The target is an Immunity protein 52 domain-containing protein from Burkholderiaceae, possibly just one domain of it. The site combines a largely hydrophobic helical surface with a neighbouring strand and loops.

Target sequence: MSPASRLGAWTTVAKVLSEAVKIWRPLLATVDTRTYDGVFPDRPGVGWMIYLPTILTEQHVPEARALVSVLDENNKQIGTIVVSVTDAPFSGTDPEHVRSANAIEVRLVDQDLLPRYIDL

Starting nanobody sequence: QVQLQESGGGLVQAGGSLRLSCAASGRTLSNSIVGWFRKAPGKEREFVAAIDWSSGITYYADSVKGRFAFSRDNAKNTVYLQMNSLKPEDTAVYYCVAIERLSLNSGPILRISYWGQGTQVTVSS

Backbone model:
Amino acid sequence: MSPASRLGAWTTVAKVLSEAVKIWRPLLATVDTRTYDGVFPDRPGVGWMIYLPTILTEQHVPEARALVSVLDENNKQIGTIVVSVTDAPFSGTDPEHVRSANAIEVRLVDQDLLPRYIDL
Amino acid sequence: QVQLQESGGGLVQAGGSLRLSCAASGRTLSNSIVGWFRKAPGKEREFVAAIDWSSGITYYADSVKGRFAFSRDNAKNTVYLQMNSLKPEDTAVYYCVAIERLSLNSGPILRISYWGQGTQVTVSS
């Protein structure tokens, strides 16, 4: 078991995710998406954080609590981490946290930014 | 569910060595990237090293290159991090993290859902 509270502040977790992204260049990456029920079962959930390989702004995802640019070794942006909770470690049993993650999920699907598993 | 258990920490003099272990139960690590991160008092959590289990390719932070080395034991579902030439600034709680791939053929999708409990490494001068 890997309790979310041992990850520390959201900025530390985003750093871990950023490093994983830079190393493996995924099409999508998430943190803590298995701890709650999302909105769309045919797609990855948002969880605490989701990395997408596109440049996202507040206009794209106004529900995000933070947006973190992920840069390559040449300081060019390769994508964006979208963060659902910034004032506590994410808890899949906290309805406010789940609501935040799910609001982002709905927004991303509405914008055609969250791929289905079958398309990956 | 996968559970990760770190071990091998302890107190060691500067210049000494320790070998950390990260053992998984519940499922194999063969589809995973296993990473080590550390948290020192007063510092943010930092990346130490990672191994892509399937390819065997390893990655190291600049601060540990040449001093730390991975090995693995598929039969025991365990990775090892050999830490040599330890310095006081290596003092930290070390955490292993399993970064899950959705399948072997879906390598471009990562999920970070498995974290260890941590093991304390203390390097005295």
């Amino acid at each position: 078991m890997s309790p979310a509270s041992r990850l520390g502040a959201w900025t530390t977790v985003a750093k871990v995710l950023s490093e994983a992204v830079k190393i493996w260049r995924p099409l999508l990456a998430t943190v803590d998406t298995r701890t709650y029920d999302g909105v769309f079962p045919d797609r990855p959930g948002v969880g605490w954080m989701i990395y997408l390989p596109t440049i996202l702004t507040e206009q794209h995802v106004p529900e995000a609590r933070a947006l973190v640019s992920v840069l390559d070794e040449n300081n060019k942006q390769i994508g964006t981490i979208v963060v659902s909770v910034t004032d506590a470690p994410f808890s899949g049993t906290d309805p406010e946290h789940v609501r935040s993650a799910n609001a982002i999920e709905v927004r991303l699907v509405d914008q055609d930014l969250l791929p289905r598993y079958i398309d990956l | 569910q996968v559970q990760l258990q770190e071990s091998g920490g302890g107190l060691v003099q500067a210049g000494g060595s320790l070998r950390l272990s990260c053992a998984a139960s519940g499922r194999t690590l063969s589809n995973s990237i296993v990473g080590w991160f550390r948290k020192a008092p007063g510092k943010e959590r930092e990346f130490v090293a990672a191994i892509d289990w399937s390819s065997g390719i390893t990655y190291y932070a600049d601060s540990v290159k040449g001093r730390f080395a991975f090995s693995r034991d598929n039969a025991k579902n365990t990775v090892y991090l050999q830490m040599n030439s330890l310095k006081p600034e290596d003092t930290a709680v070390y955490y292993c993290v399993a970064i899950e791939r959705l399948s072997l053929n879906s390598g471009p999708i990562l999920r970070i859902s498995y974290w260890g409990q941590g093991t304390q490494v203390t390097v005295s001068s």

Residues are numbered sequentially along each chain, not by an antibody scheme. All structures and binding outcomes here are computed, and none has been measured in an experiment.

At the start, the binder's CDR3 loop runs alongside the target's strand, with binder Pro108, Leu110 and Ile112 making backbone hydrogen bonds, while framework side chains cover the helical surface. Each mutant is compared with its parent, the best design so far.

What does Y114R do in CDR3?

Prediction: The mutant comes out about level, so the parent stays. Binder Tyr114 only grazes target Arg34, and arginine finds no lasting partner. The ring appears to contribute little in this setting.

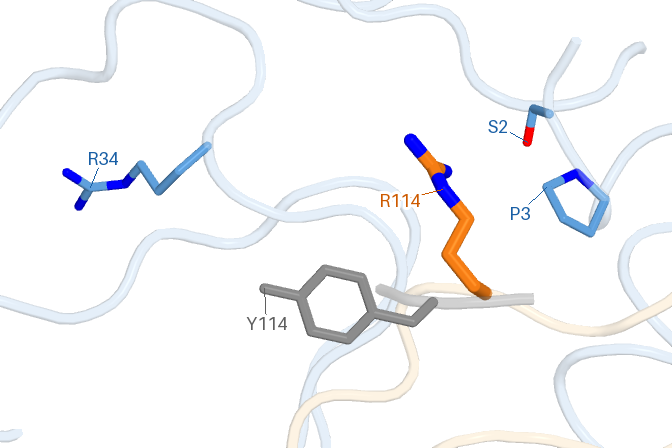
Y114R near target Ser2, Pro3 and Arg34, with the old side chain gray, the new one orange and target residues blue. Only one of the repeated predictions is pictured each time, with dashes for its possible hydrogen bonds; the text follows the consensus of the predictions, so the two can differ.

How does the charge reversal D52R in CDR2 fare?

Prediction: It falls far behind and is dropped. Binder Asp52 lightly touches target Trp24, but with arginine the complex cannot be modelled with confidence. A long, positive side chain may fit poorly here, though there are no reliable contacts to show why.

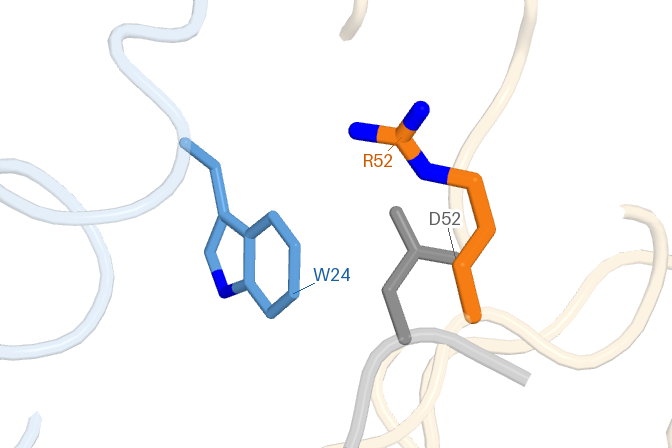
D52R beside target Trp24.

What about D52I at the same position?

Prediction: The modelled interface deteriorates, and the binder keeps Asp52. Isoleucine rests against target Trp24 more fully than aspartate does. However, binder Ala50 and Tyr59 lose that same ring, and binder Phe47 loses target Ile23. One new hydrophobic contact seems to come at the expense of established ones.

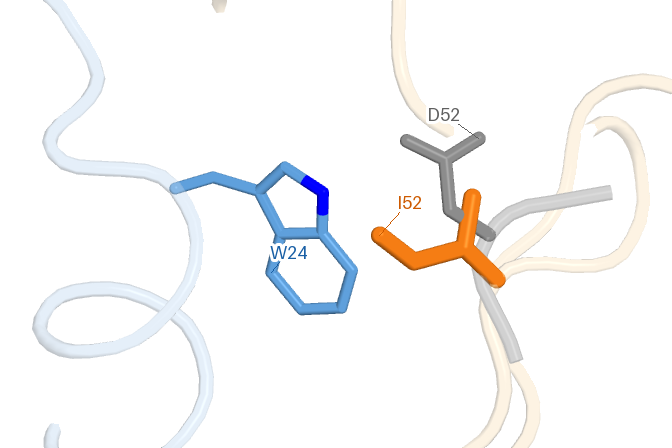
D52I beside target Trp24.

What follows from E100Y in CDR3?

Prediction: Predicted binding is much weaker, so the parent stands. Binder Glu100 forms a salt bridge with target Arg34, which neutral tyrosine cannot replace. Losing that charge pair is a plausible cause, but the mutant has no dependable bound arrangement to inspect.

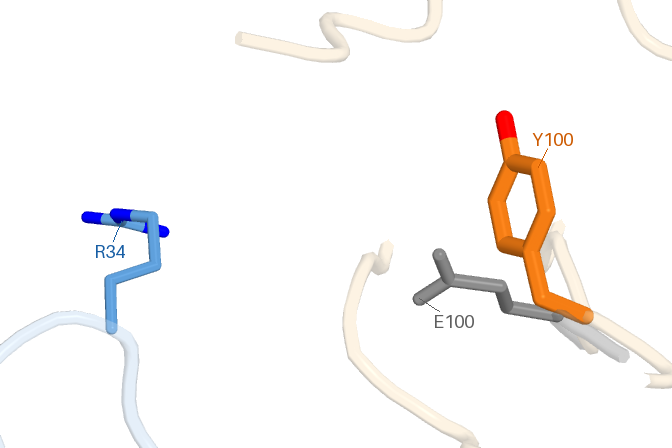
E100Y with target Arg34.

How does P108Y affect the CDR3 interface?

Prediction: The modelled interface improves, and this mutant becomes the parent. Like the proline, binder Tyr108 makes a backbone hydrogen bond with target Leu27. It also lies against target Trp24 and Pro26 and hydrogen-bonds to the Trp24 backbone, so a ring bearing a hydroxyl probably suits this spot. Elsewhere, binder Phe37, Leu104 and Ile109 gain contacts with target Glu19, Leu27 and Tyr117, respectively.

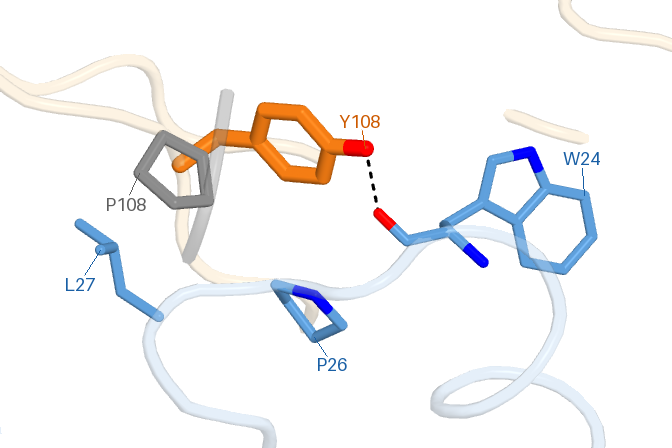
P108Y with target Trp24, Pro26 and Leu27.

What does Y114T do on this parent?

Prediction: There is little change, and the replacement is not kept. Binder Tyr114 now leans on target Arg34 and hydrogen-bonds to it, whereas threonine has no consistent contact. The contacts do not explain why that loss costs so little.

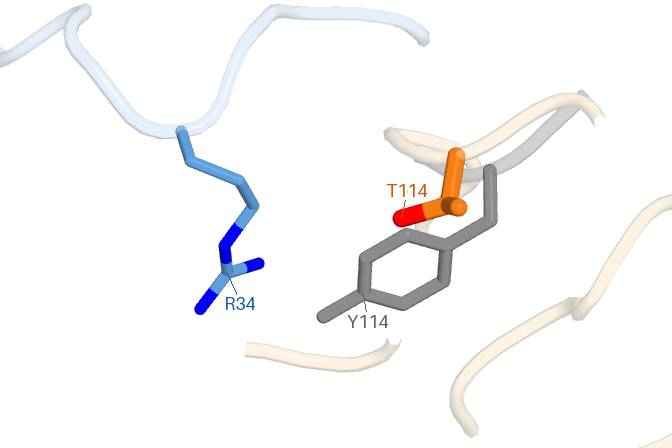
Y114T near target Arg34.

Does S106G in CDR3 make a difference?

Prediction: Predicted binding is about the same, so the binder retains Ser106. Serine and glycine both merely brush target Leu27 and Leu120, suggesting that this side chain does little work. Binder Arg45 loses contact with target Val16 at no evident cost.

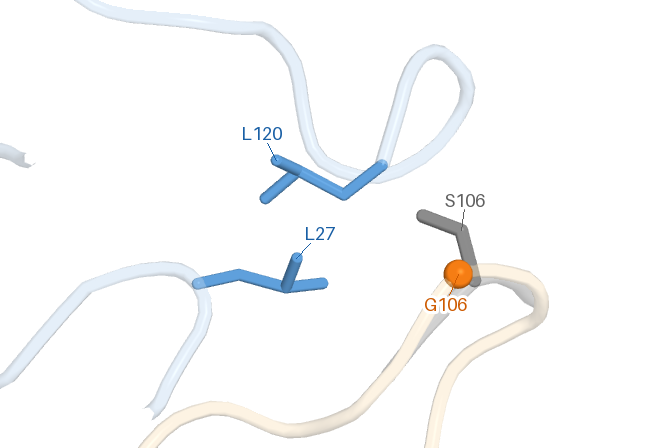
S106G near target Leu27 and Leu120.

What happens next door with N105G?

Prediction: Mutant and parent are roughly tied, and the parent is retained. Binder Asn105 has only marginal contact with target Leu120, as does glycine, so the amide side chain seems dispensable here.

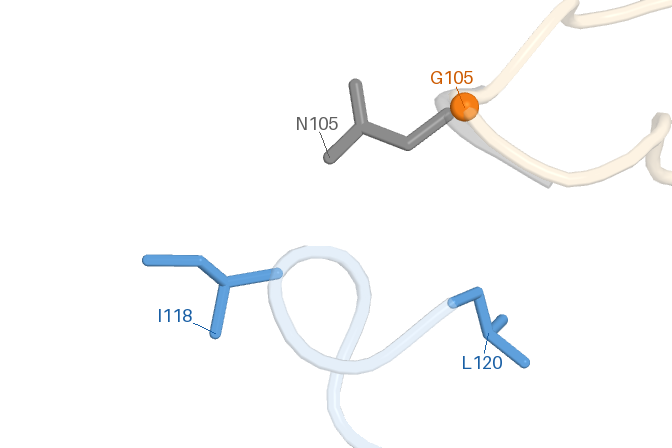
N105G near target Ile118 and Leu120.

How does S113L, late in CDR3, compare?

Prediction: It comes out ahead in the prediction and is carried forward. Binder Ser113 hardly reaches target Asp32, while leucine settles against it. Leucine cannot pair with the charge, so the benefit probably comes from a closer fit of surfaces. Binder Gln117 also picks up a contact with target Arg6.

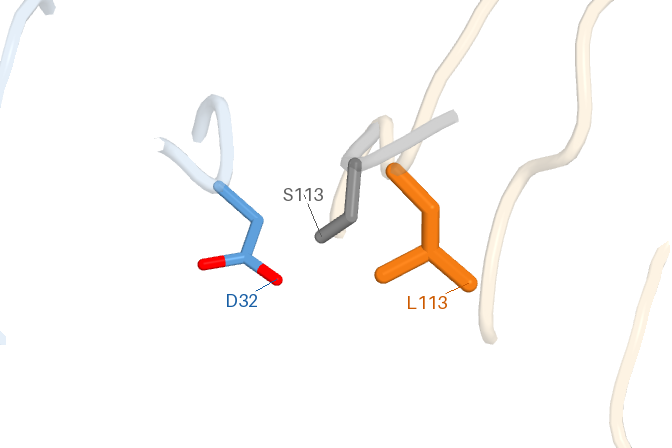
S113L beside target Asp32.

With Leu113 in the binder, what does Y114T do?

Prediction: The modelled interface improves greatly, giving a new parent. Before the replacement, binder Tyr114 sits against target Pro3, whereas threonine only skims target Arg6 and Leu7. Binder Glu44 gains contact with target Lys15 and binder Arg111 with target Val31, while binder Gln117 leaves target Arg6.

Since threonine touches so little, the gain is probably indirect. Next to binder Leu113, a smaller side chain may let the nanobody seat itself better. The same replacement is neutral before S113L, so its value depends on the surrounding sequence.

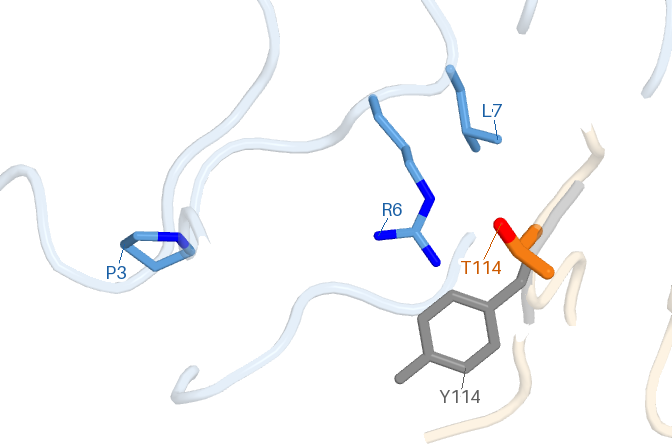
Y114T with target Pro3, Arg6 and Leu7.

What is the effect of R111H in CDR3?

Prediction: Predicted binding is weaker, and arginine stays. In this parent, binder Arg111 lies against target Val31 and Asp32 and forms a salt bridge with the latter. Histidine instead hydrogen-bonds to target Thr30 and contacts target Arg34. Shorter and mostly uncharged, it is probably a poorer partner for the aspartate. Other contacts shift too, and even a restored salt bridge between binder Glu100 and target Arg34 does not compensate.

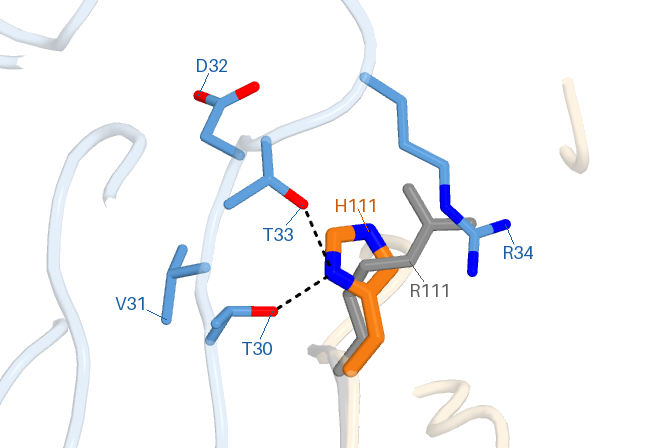
R111H along target Thr30, Val31, Asp32, Thr33 and Arg34.

How does Y108L fare?

Prediction: This mutant comes out behind, so the binder keeps Tyr108. Leucine preserves the contacts with target Trp24 and Pro26 and the backbone bond to target Leu27, but lacks tyrosine's hydrogen bond to the Trp24 backbone. Binder Tyr59 gains a hydrogen bond to that tryptophan, while losses include binder Ile109's contact with target Tyr117. Hydrophobic bulk alone seems unable to match tyrosine.

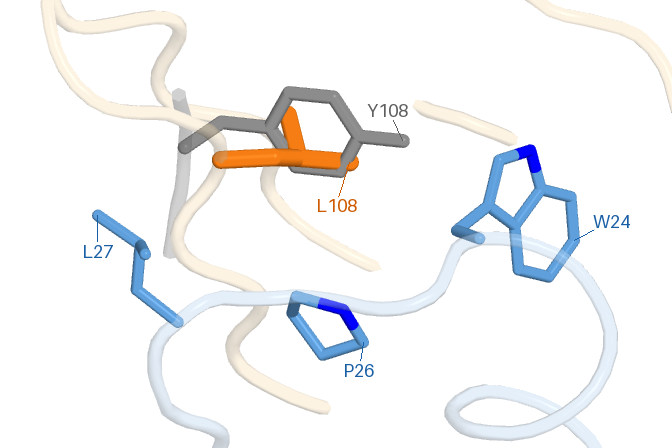
Y108L with target Trp24, Pro26 and Leu27.

What does G107S do in CDR3?

Prediction: The modelled interface deteriorates sharply, and the replacement is discarded. Serine makes fuller contact with target Leu27 than binder Gly107 does, and binder Ile109 and Leu110 gain contacts too. Yet binder Asn105 loses its backbone hydrogen bond with target Leu120, and binder Arg111 loses target Val31. Glycine may permit a loop shape that a side chain disturbs.

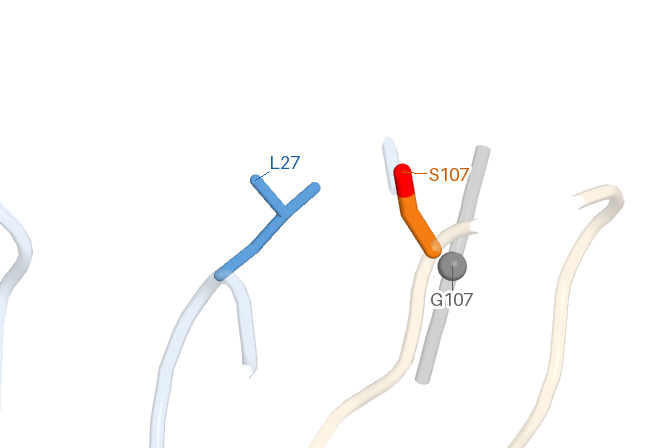
G107S beside target Leu27.

What comes of L110F, in the stretch of CDR3 that pairs with the target?

Prediction: It lands far behind the parent, which is kept. Binder Leu110 nestles among target Ala20, Trp24 and Pro26. Phenylalanine retains the backbone bonds to target Leu28 and Thr30 but trades target Ala20 for Ala29, and binder Arg111 loses its salt bridge to target Asp32. The rigid ring is probably a poor fit for this space.

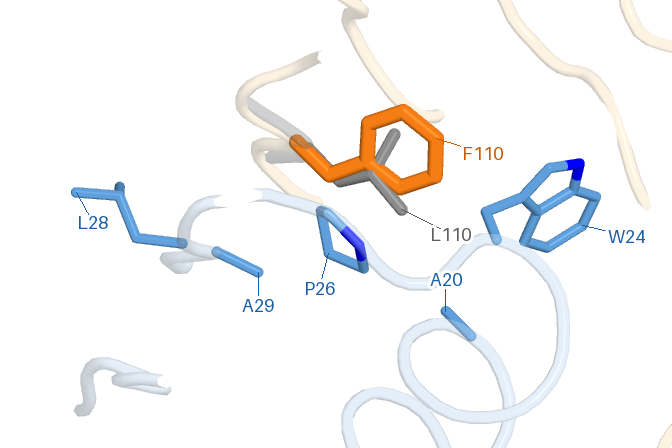
L110F among target Ala20, Trp24, Pro26, Leu28 and Ala29.

How does G107Q compare with the parent?

Prediction: Predicted binding is far weaker, and glycine remains. Glutamine presses against target Leu27, which binder Gly107 only grazes. As with serine, the backbone bond between binder Asn105 and target Leu120 disappears. Binder Gln1 and Glu44 also lose target Arg34 and Lys15, respectively. With both a small and a long side chain faring badly, backbone freedom is the likely requirement.

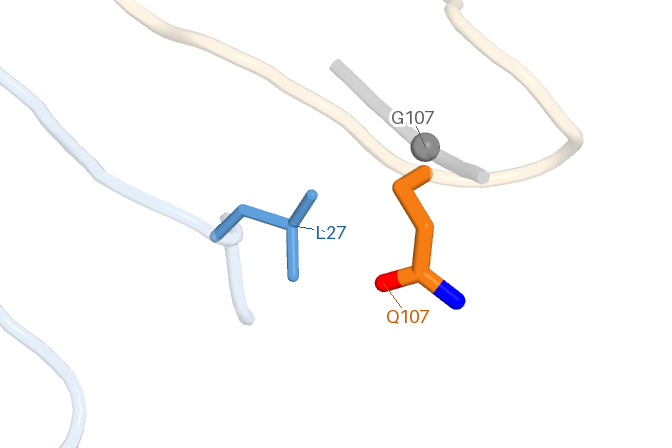
G107Q beside target Leu27.

The best design overall is P108Y+S113L+Y114T. It comes out far ahead of the start in the prediction, with a confidently modelled interface.

Final sequence: QVQLQESGGGLVQAGGSLRLSCAASGRTLSNSIVGWFRKAPGKEREFVAAIDWSSGITYYADSVKGRFAFSRDNAKNTVYLQMNSLKPEDTAVYYCVAIERLSLNSGYILRILTWGQGTQVTVSS

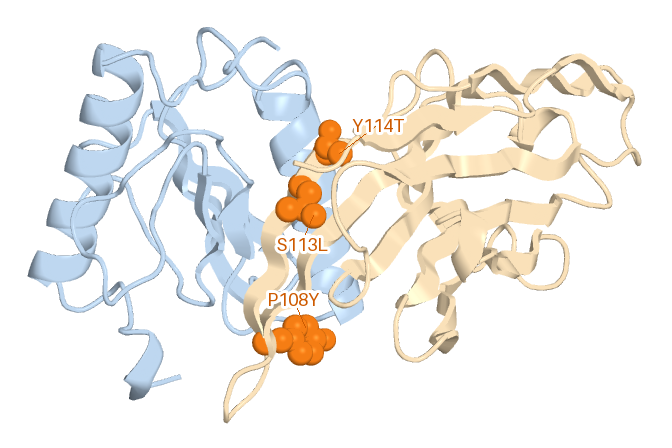
The final complex, with the target pale blue, the binder pale orange and the side chains of P108Y+S113L+Y114T as orange spheres.

Against this target, the predictions favor a CDR3 whose backbone pairs with the stretch from target Leu27 to Asp32 through binder positions 108, 110 and 112. Tyrosine at 108 supplies both packing and a hydrogen bond at target Trp24, leucine at 110 fits beside target Ala20, and binder Ile112 covers target Val16, Leu17 and Val31. Binder Arg111 and Leu113 meet target Asp32 with charge and shape, and once that leucine is present, threonine is preferred to tyrosine at 114. The binder's aromatic Phe37, Phe47, Tyr59 and Trp115 cover the helical surface, although they, like Ile112, are not varied here.

In the binder, the predictions favor keeping Gly107 and avoiding phenylalanine at 110, histidine at 111, leucine at 108, arginine or isoleucine at 52, and tyrosine at 100. An added local contact is no help when it appears to unsettle the packing, backbone bonds or charge pairs around it.